Student: The target is a C-type lectin domain-containing protein from Biomphalaria glabrata: MKYIQLQLIFLSLEILYLGGQRVNLQIKCRKFGYEMQTLRSATKCLSWNRDNVTFTEAKEHCEANGGFLATFKTEDEVALATTSKIWHFWVGLDDMQSQGMYRWHDDGTIAQNVKDIFKFQDMTRRPISADCASFMPSFSSHILTFCDTKAGFVCEIRAAS

The starting nanobody, numbered sequentially, is: QVQLVESGGGSVQAGGSLRLSCVASGDGIRINKVGWFRQAPGKEREGVAALFNRDGRTYYADSVKGRFTVSLDNAKNTVYLQMNSLKPEDTALYYCAAALLDEDGEPIGDQFDYWGQGTQVTVSA

Predicted complex (target, then binder):
């Protein structure tokens, strides 16, 4: 009986913690005027920016608001990015730390299956210089782009930041 | 007064070829990025091909890769779409769209803000 009561208390604390994180995200999202989107895989709080800026300018803008360049990893997240009216925009993926090793900005993990991510490019014939990821909704795909190219950008914020 | 004007559309049998042109006109302007887009009846507009003028990098939709080629003549501010091995599924209204620079190399507008009126491509089985 005591183990079942402890498990119920622990489960209740987990539910309260998760509920609190969602409320904190809503508050933070509204504070910055960001758009909240609920997907099957995640809840995302996004700001869509049409201003033409370099990758670094976009990254710094997003970080100044307590966020990061948005990431779109799953099919439903890519579908969300595809709905954008911004024709070409920066996203949070680059190989600036280690050429050929693309890191997601949200969690620092190395992207797997980059040929599936950048499906319109021959990844075996890439230039030596560091590249940054952008997204083109009309192609429903991430695009590798020189980091000093001017494009729109999307910022994302999360509750734990 | 910036204008994009498409031409070269028409009717062709399956397996045939067409070459579309898009002329960007305006004093002191240059093409920064250009894209070809298409819309079939009852479908959403989709990207076909893109070219980034800075380094000549090109991108193609999977459905046209190996059959279509985008190229740019900077002297004429003219972008081309060479369409080979055409299929009935390629039937659509084709648009060019561009991001442009002024004579000082500064962006004019935001993204693909300048669009042509479209040219029809019809491919018979």
């Amino acid at each position: 009986m005591k183990y079942i009561q402890l498990q119920l208390i622990f489960l209740s604390l987990e539910i309260l913690y998760l509920g609190g994180q969602r409320v904190n995200l809503q508050i933070k999202c509204r504070k910055f005027g960001y758009e909240m989107q609920t997907l099957r895989s995640a809840t995302k709080c996004l700001s869509w920016n049409r201003d033409n800026v370099t990758f670094t300018e976009a990254k710094e803008h997003c970080e100044a608001n307590g966020g990061f360049l948005a990431t779109f990893k799953t099919e439903d997240e890519v579908a969300l990015a595809t709905t954008s009216k911004i024709w070409h925009f920066w996203v949070g993926l680059d190989d600036m730390q280690s050429q050929g090793m693309y890191r997601w900005h949200d969690d620092g993990t190395i992207a797997q299956n980059v040929k599936d991510i950048f499906k319109f490019q021959d990844m075996t014939r890439r230039p030596i210089s560091a590249d940054c990821a952008s997204f083109m909704p009309s192609f429903s795909s991430h695009i590798l782009t020189f980091c000093d190219t001017k494009a729109g950008f999307v910022c994302e914020i999360r509750a734990a930041s | 007064q910036v204008q994009l004007v498409e031409s070269g559309g028409g009717s062709v049998q399956a397996g045939g070829s067409l070459r579309l042109s898009c002329v960007a006109s305006g004093d002191g302007i240059r093409i920064n990025k250009v894209g070809w887009f298409r819309q079939a009846p009852g479908k959403e507009r989709e990207g076909v091909a893109a070219l980034f003028n800075r380094d000549g990098r090109t991108y193609y939709a999977d459905s046209v890769k190996g059959r279509f080629t985008v190229s740019l003549d900077n002297a004429k501010n003219t972008v081309y779409l060479q369409m080979n091995s055409l299929k009935p599924e390629d039937t659509a209204l084709y648009y060019c769209a561009a991001a442009l620079l002024d004579e000082d190399g500064e962006p004019i507008g935001d993204q693909f803000d300048y669009w042509g009126q479209g040219t029809q491509v019809t491919v018979s089985a």

Tutor: All structures and outcomes here are computed predictions, not measurements.

Student: The first trial puts tyrosine in place of the binder's Arg54 and phenylalanine in place of Arg57, in CDR2. Neither arginine has reliable contacts, since the starting pose is uncertain. Where does the variant land?

Tutor: About level in the predictions, and still without a settled pose. The start remains the parent, the design we build on.

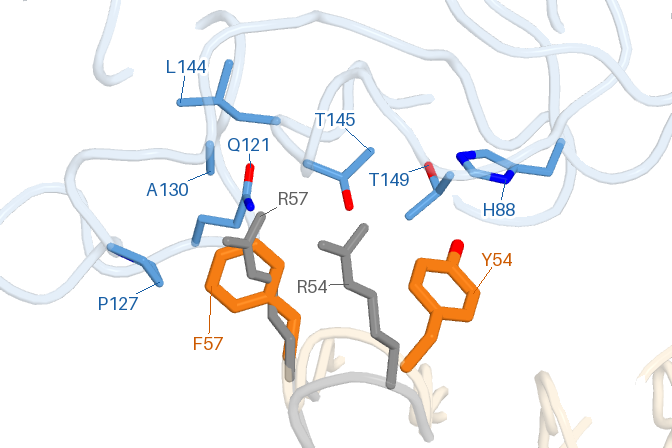
Tyrosine in place of Arg54 and phenylalanine in place of Arg57, with old side chains gray, new ones orange, and target residues, including Pro127 and Thr145, blue. Dashes in these pictures mark polar contacts in a single prediction; the text counts only contacts that most of the models share.

Student: Tell me whether tyrosine in place of Phe112, a CDR3 residue with no established contacts, affects binding.

Tutor: It isn't predicted to. Tyr112 meets target Trp87, but the parent stays.

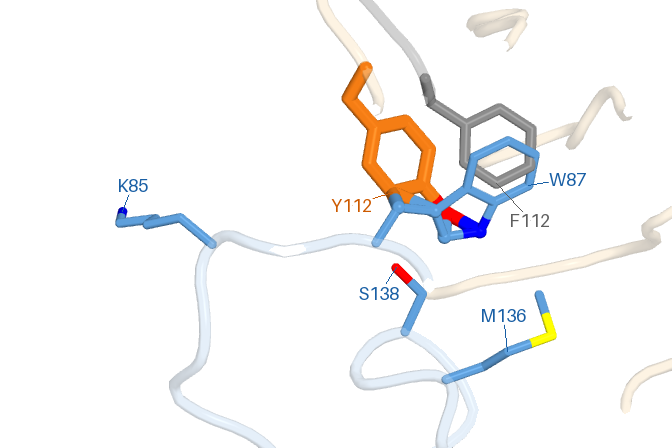
Tyrosine in place of Phe112, with target Lys85 and Trp87.

Student: In the still unplaced CDR2, is binding preserved, improved or reduced with histidine in place of Ala50, methionine in place of Phe52 and glutamate in place of Arg57?

Tutor: Predicted binding is reduced, with no dependable structure to explain why.

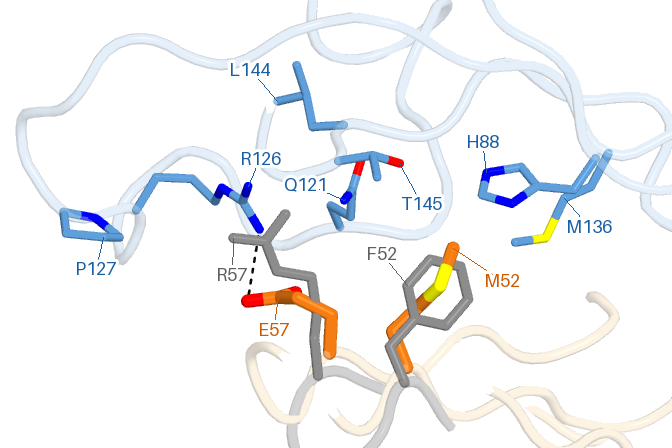
Glutamate in place of Arg57 and methionine in place of Phe52, with target His88 and Pro127.

Student: Where does leucine in place of Arg57, alone, land relative to the parent?

Tutor: Above it in the predictions, so it carries forward. Leu57 rests against target Pro127 and Thr145, which probably suit a compact nonpolar side chain better than a long charged one.

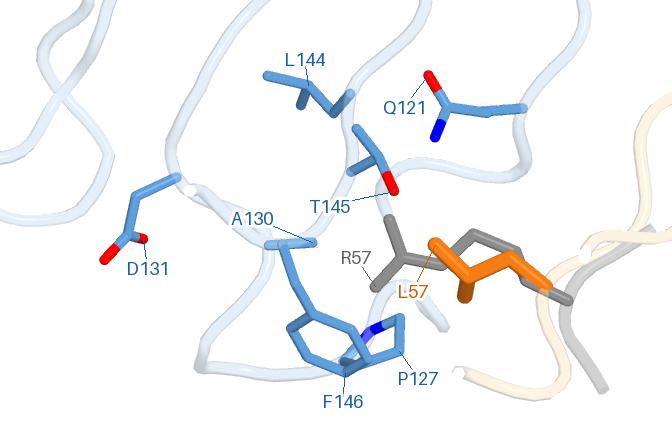
Leucine in place of Arg57, with target Pro127 and Thr145.

Student: Next come histidine in place of Lys33, aspartate in place of Arg54 and arginine in place of Leu57. In CDR1, Lys33 contacts target Trp87, His88 and Lys150, while Arg54 forms a salt bridge with target Asp148. Is binding affected?

Tutor: It seems so: predicted binding weakens sharply, and the pose becomes uncertain. Undoing the leucine probably contributes, and Asp54 might repel target Asp148.

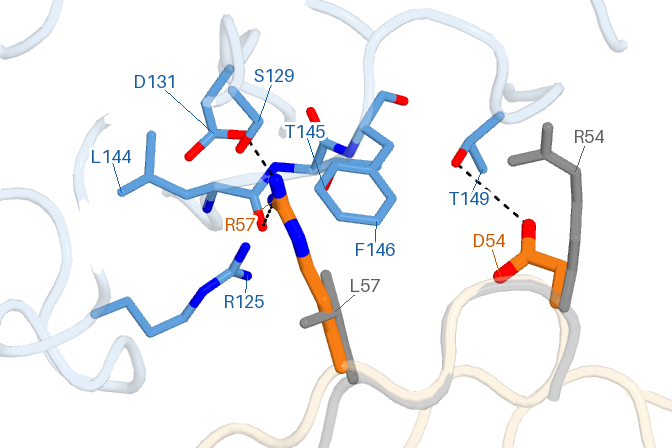
Arginine in place of Leu57 and aspartate in place of Arg54, with target Thr145 and Phe146.

Student: Take aspartate in place of Glu106, isoleucine in place of Pro107 and valine in place of Phe112. Of these CDR3 residues, only Phe112 has a steady partner, target Trp87. Is binding preserved, improved or reduced?

Tutor: Improved, as modelled, making this the parent. The pose shifts, with Ile107 against target Asn52 and Lys150, and Val112 against target Arg50. Asp106 has no lasting contact. The new packing may help, but no substitution is isolated.

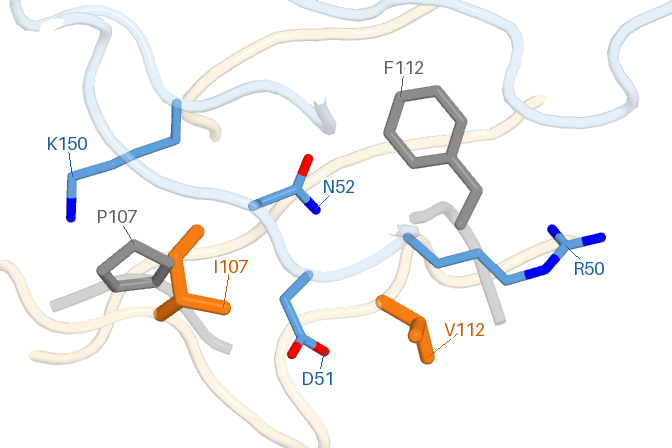
Valine in place of Phe112 and isoleucine in place of Pro107, with target Arg50, Asn52 and Lys150, the old binder overlaid on the new pose.

Student: Lys33 now contacts target Asn52, Trp87, His88 and Lys150, and Val34 grazes that tryptophan. Where do tyrosine in place of Lys33 and glycine in place of Val34 land?

Tutor: Above the parent in the predictions, and both are kept. Tyr33 lies against target Trp87 and Met136, while Gly34 has no steady partner. The binder shifts again, bringing Phe37 and Ala50 onto target Phe139. An aromatic ring plausibly suits this nonpolar patch, though glycine's flexibility could also matter.

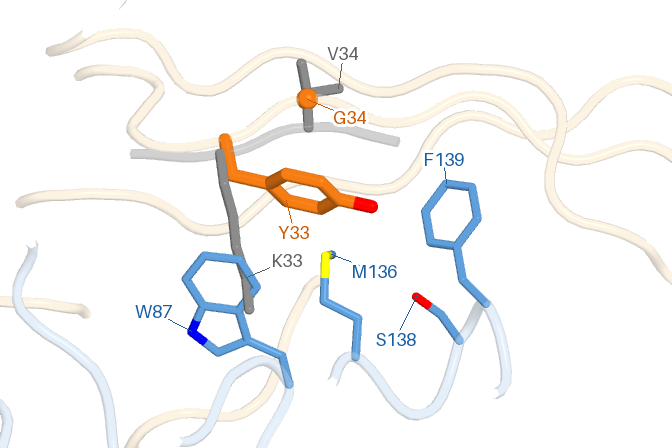
Tyrosine in place of Lys33 and glycine in place of Val34, with target Trp87 and Met136, the old binder overlaid on the new pose.

Student: Phe52 nestles among target Trp87, His88, Met136 and Ile143. Asp110 forms a salt bridge with target Arg50, and Asp113 touches target Trp87. Do tryptophan in place of Phe52 and asparagine in place of both aspartates affect binding?

Tutor: Predicted binding weakens greatly. Trp52 trades target Met136 for Thr149, and Asn110 touches the arginine without pairing charges. Extra bulk or the lost bridge could be responsible.

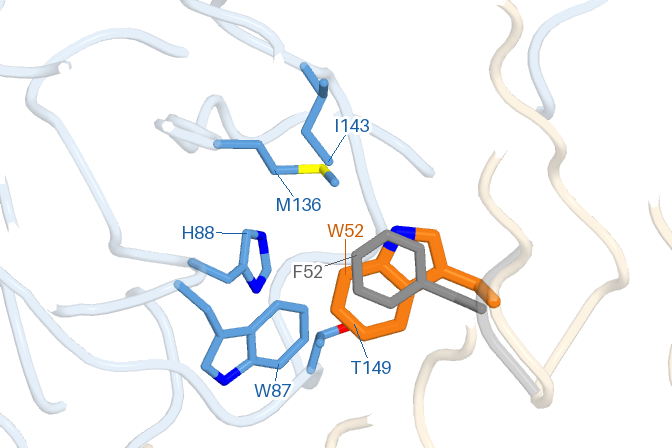
Tryptophan in place of Phe52, with target Trp87, Met136 and Thr149.

Student: Asn32 only brushes target Trp87. How does binding fare with tryptophan in place of Asn32, tyrosine in place of Asp110 and leucine in place of Asp113?

Tutor: It is predicted to fall steeply. Trp32 reaches target Trp87 and Thr149, and Tyr110 still contacts target Arg50. However, that arginine loses its salt bridge and its backbone hydrogen bond with binder Gln111, which added packing may not repay.

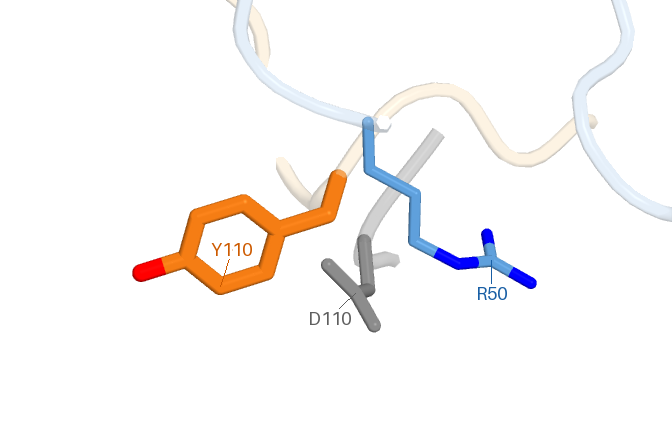
Tyrosine in place of Asp110, with target Arg50.

Student: Where do serine in place of Arg30, which has no steady contact, and aspartate in place of Asn32 land?

Tutor: Far below the parent in the predictions. Neither new CDR1 residue engages the target, so the contacts don't explain the drop.

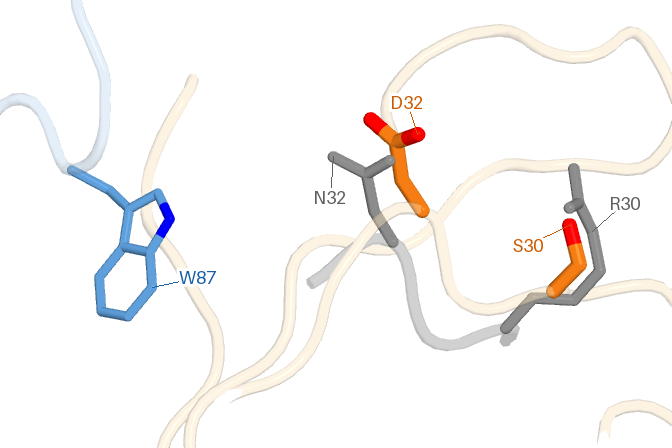
Aspartate in place of Asn32 and serine in place of Arg30, with target Trp87.

Student: Leu57 touches target Pro127, Thr145 and Phe146. Tyr59 meets target Gln121 and Ile143 and hydrogen-bonds to the backbone of target Leu144, while Ile107 skims target Asn52. Do threonine in place of Leu57, isoleucine in place of Tyr59 and leucine in place of Ile107 affect binding?

Tutor: Modelled binding is much weaker. In a shifted pose, Thr57 moves to target Gln121, and Ile59 finds nonpolar partners but loses the hydrogen bond. Binder Tyr60 also loses its backbone bond to target Phe120, suggesting this whole stretch fits less well.

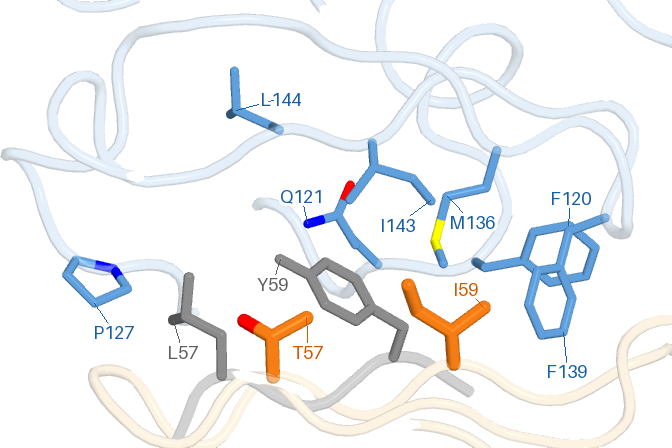
Isoleucine in place of Tyr59 and threonine in place of Leu57, with target Phe120, Gln121 and Ile143.

Student: Val112 now leans on target Lys85. Is binding preserved, improved or reduced with proline in place of both Tyr33 and Val112, and serine in place of Leu57?

Tutor: Greatly reduced in the predictions, with no reliable pose left. Packing side chains are replaced, and proline may also distort the loops.

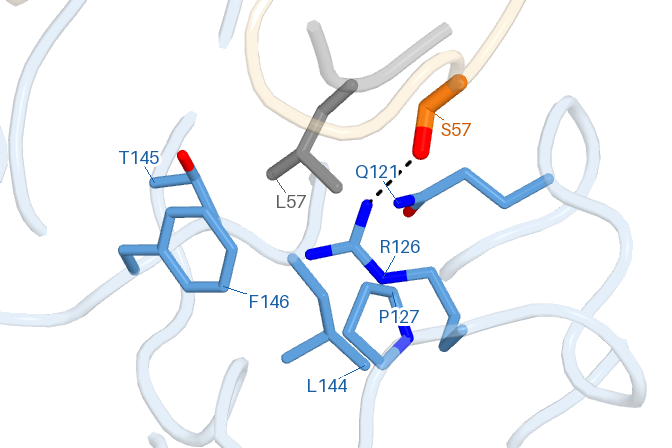
Serine in place of Leu57, with target Pro127, Thr145 and Phe146.

Student: Where does asparagine in place of Arg54, the partner of target Asp148, land?

Tutor: On par, as computed, so the parent stays. Asn54 makes no steady contact, which suggests this salt bridge is dispensable.

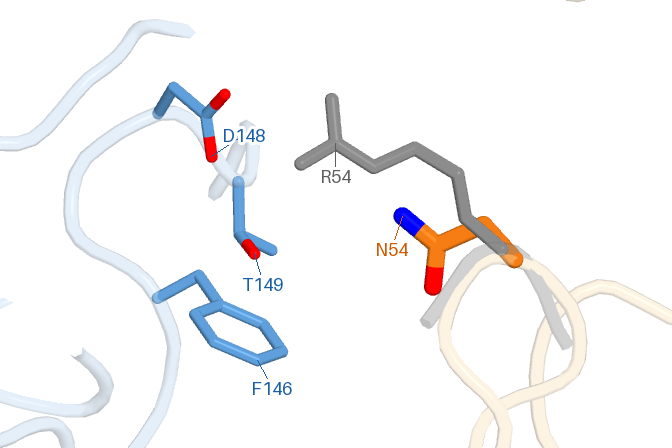
Asparagine in place of Arg54, with target Asp148.

Student: At those same CDR2 contacts, tell me whether leucine in place of Phe52, glutamine in place of Arg54 and serine in place of Leu57 affect binding.

Tutor: They seem to: predicted binding drops sharply. Leu52 only grazes target Thr145, Gln54 meets target Thr149, and Ser57 disengages. Since Arg54 appears replaceable, lost packing at 52 and 57 is the likelier cause.

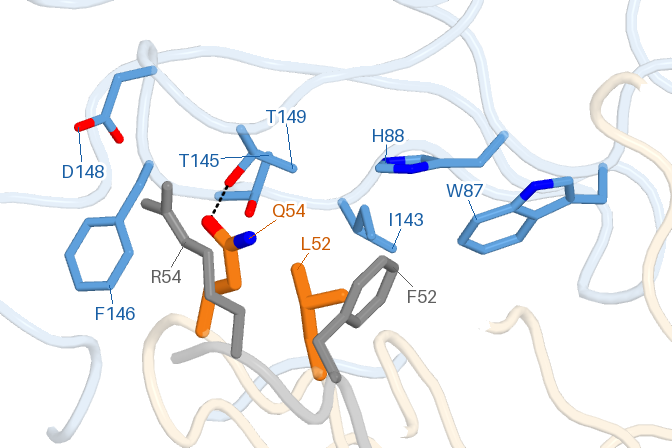
Leucine in place of Phe52 and glutamine in place of Arg54, with target Trp87, Thr145 and Thr149.

Student: What happens to binding with phenylalanine in place of Leu100, a CDR3 residue without a steady partner?

Tutor: It is predicted to be preserved, probably because Phe100 doesn't engage the target either. The parent is unchanged.

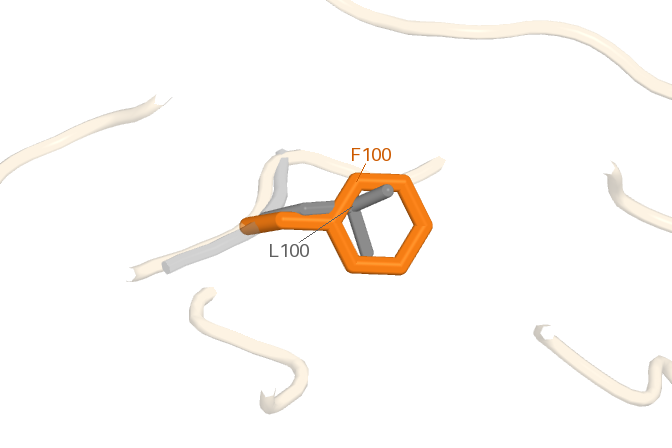
Phenylalanine in place of Leu100, with no target residue near enough to draw.

Student: Ala50 touches target Phe139, and Asp113 target Trp87. Where does tyrosine in place of both land?

Tutor: Far below the parent in the predictions. Both contacts persist, and Tyr50 also reaches target Met136. But Tyr33 loses that methionine and Phe52 loses target Trp87, so the larger residue at 50 may crowd its neighbours, though Tyr113 could contribute.

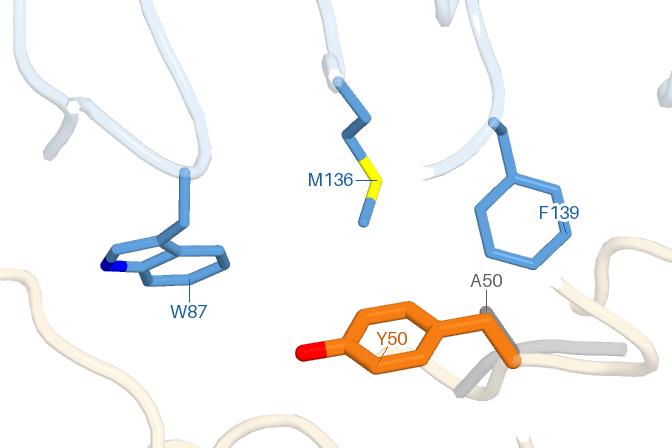
Tyrosine in place of Ala50, with target Trp87, Met136 and Phe139.

Student: Which design is best overall?

Tutor: The one carrying Tyr33, Gly34, Leu57, Asp106, Ile107 and Val112, predicted to bind far better than the start: QVQLVESGGGSVQAGGSLRLSCVASGDGIRINYGGWFRQAPGKEREGVAALFNRDGLTYYADSVKGRFTVSLDNAKNTVYLQMNSLKPEDTALYYCAAALLDEDGDIIGDQVDYWGQGTQVTVSA

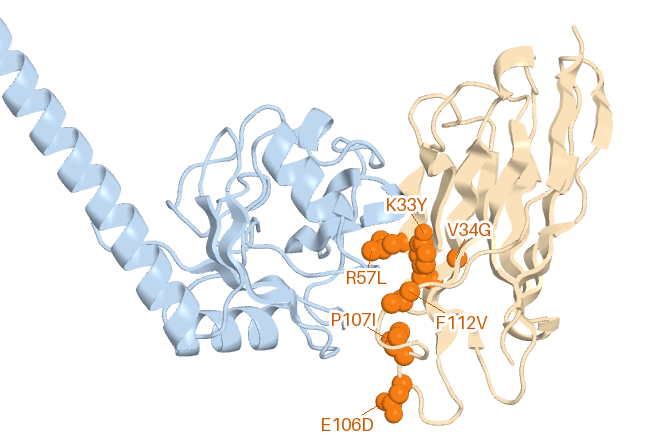
The final complex, with the target pale blue, the binder pale orange and changed side chains as orange spheres.

Student: What does this target want from a binder?

Tutor: The predictions favor aromatic Tyr33 and Phe52 against target Trp87 and Met136, with Phe37 and a small Ala50 beside target Phe139. They favor leucine at 57 against target Pro127, Thr145 and Phe146, the only gain traced to a single substitution. Polar contacts complete the modelled interface: Tyr59 and Tyr60 bond to the target's backbone, Asp110 pairs with target Arg50, and Gln111 bonds to target Arg50, Asn52 and Trp87.

Binder positions 54 and 100 tolerate some change. The predictions disfavor bulk at 50, resizing Phe52, polar residues at 57, replacing Tyr59 or Asp110, prolines at 33 and 112, and serine at 30 with aspartate at 32, though each warning rests on substitutions made in combination.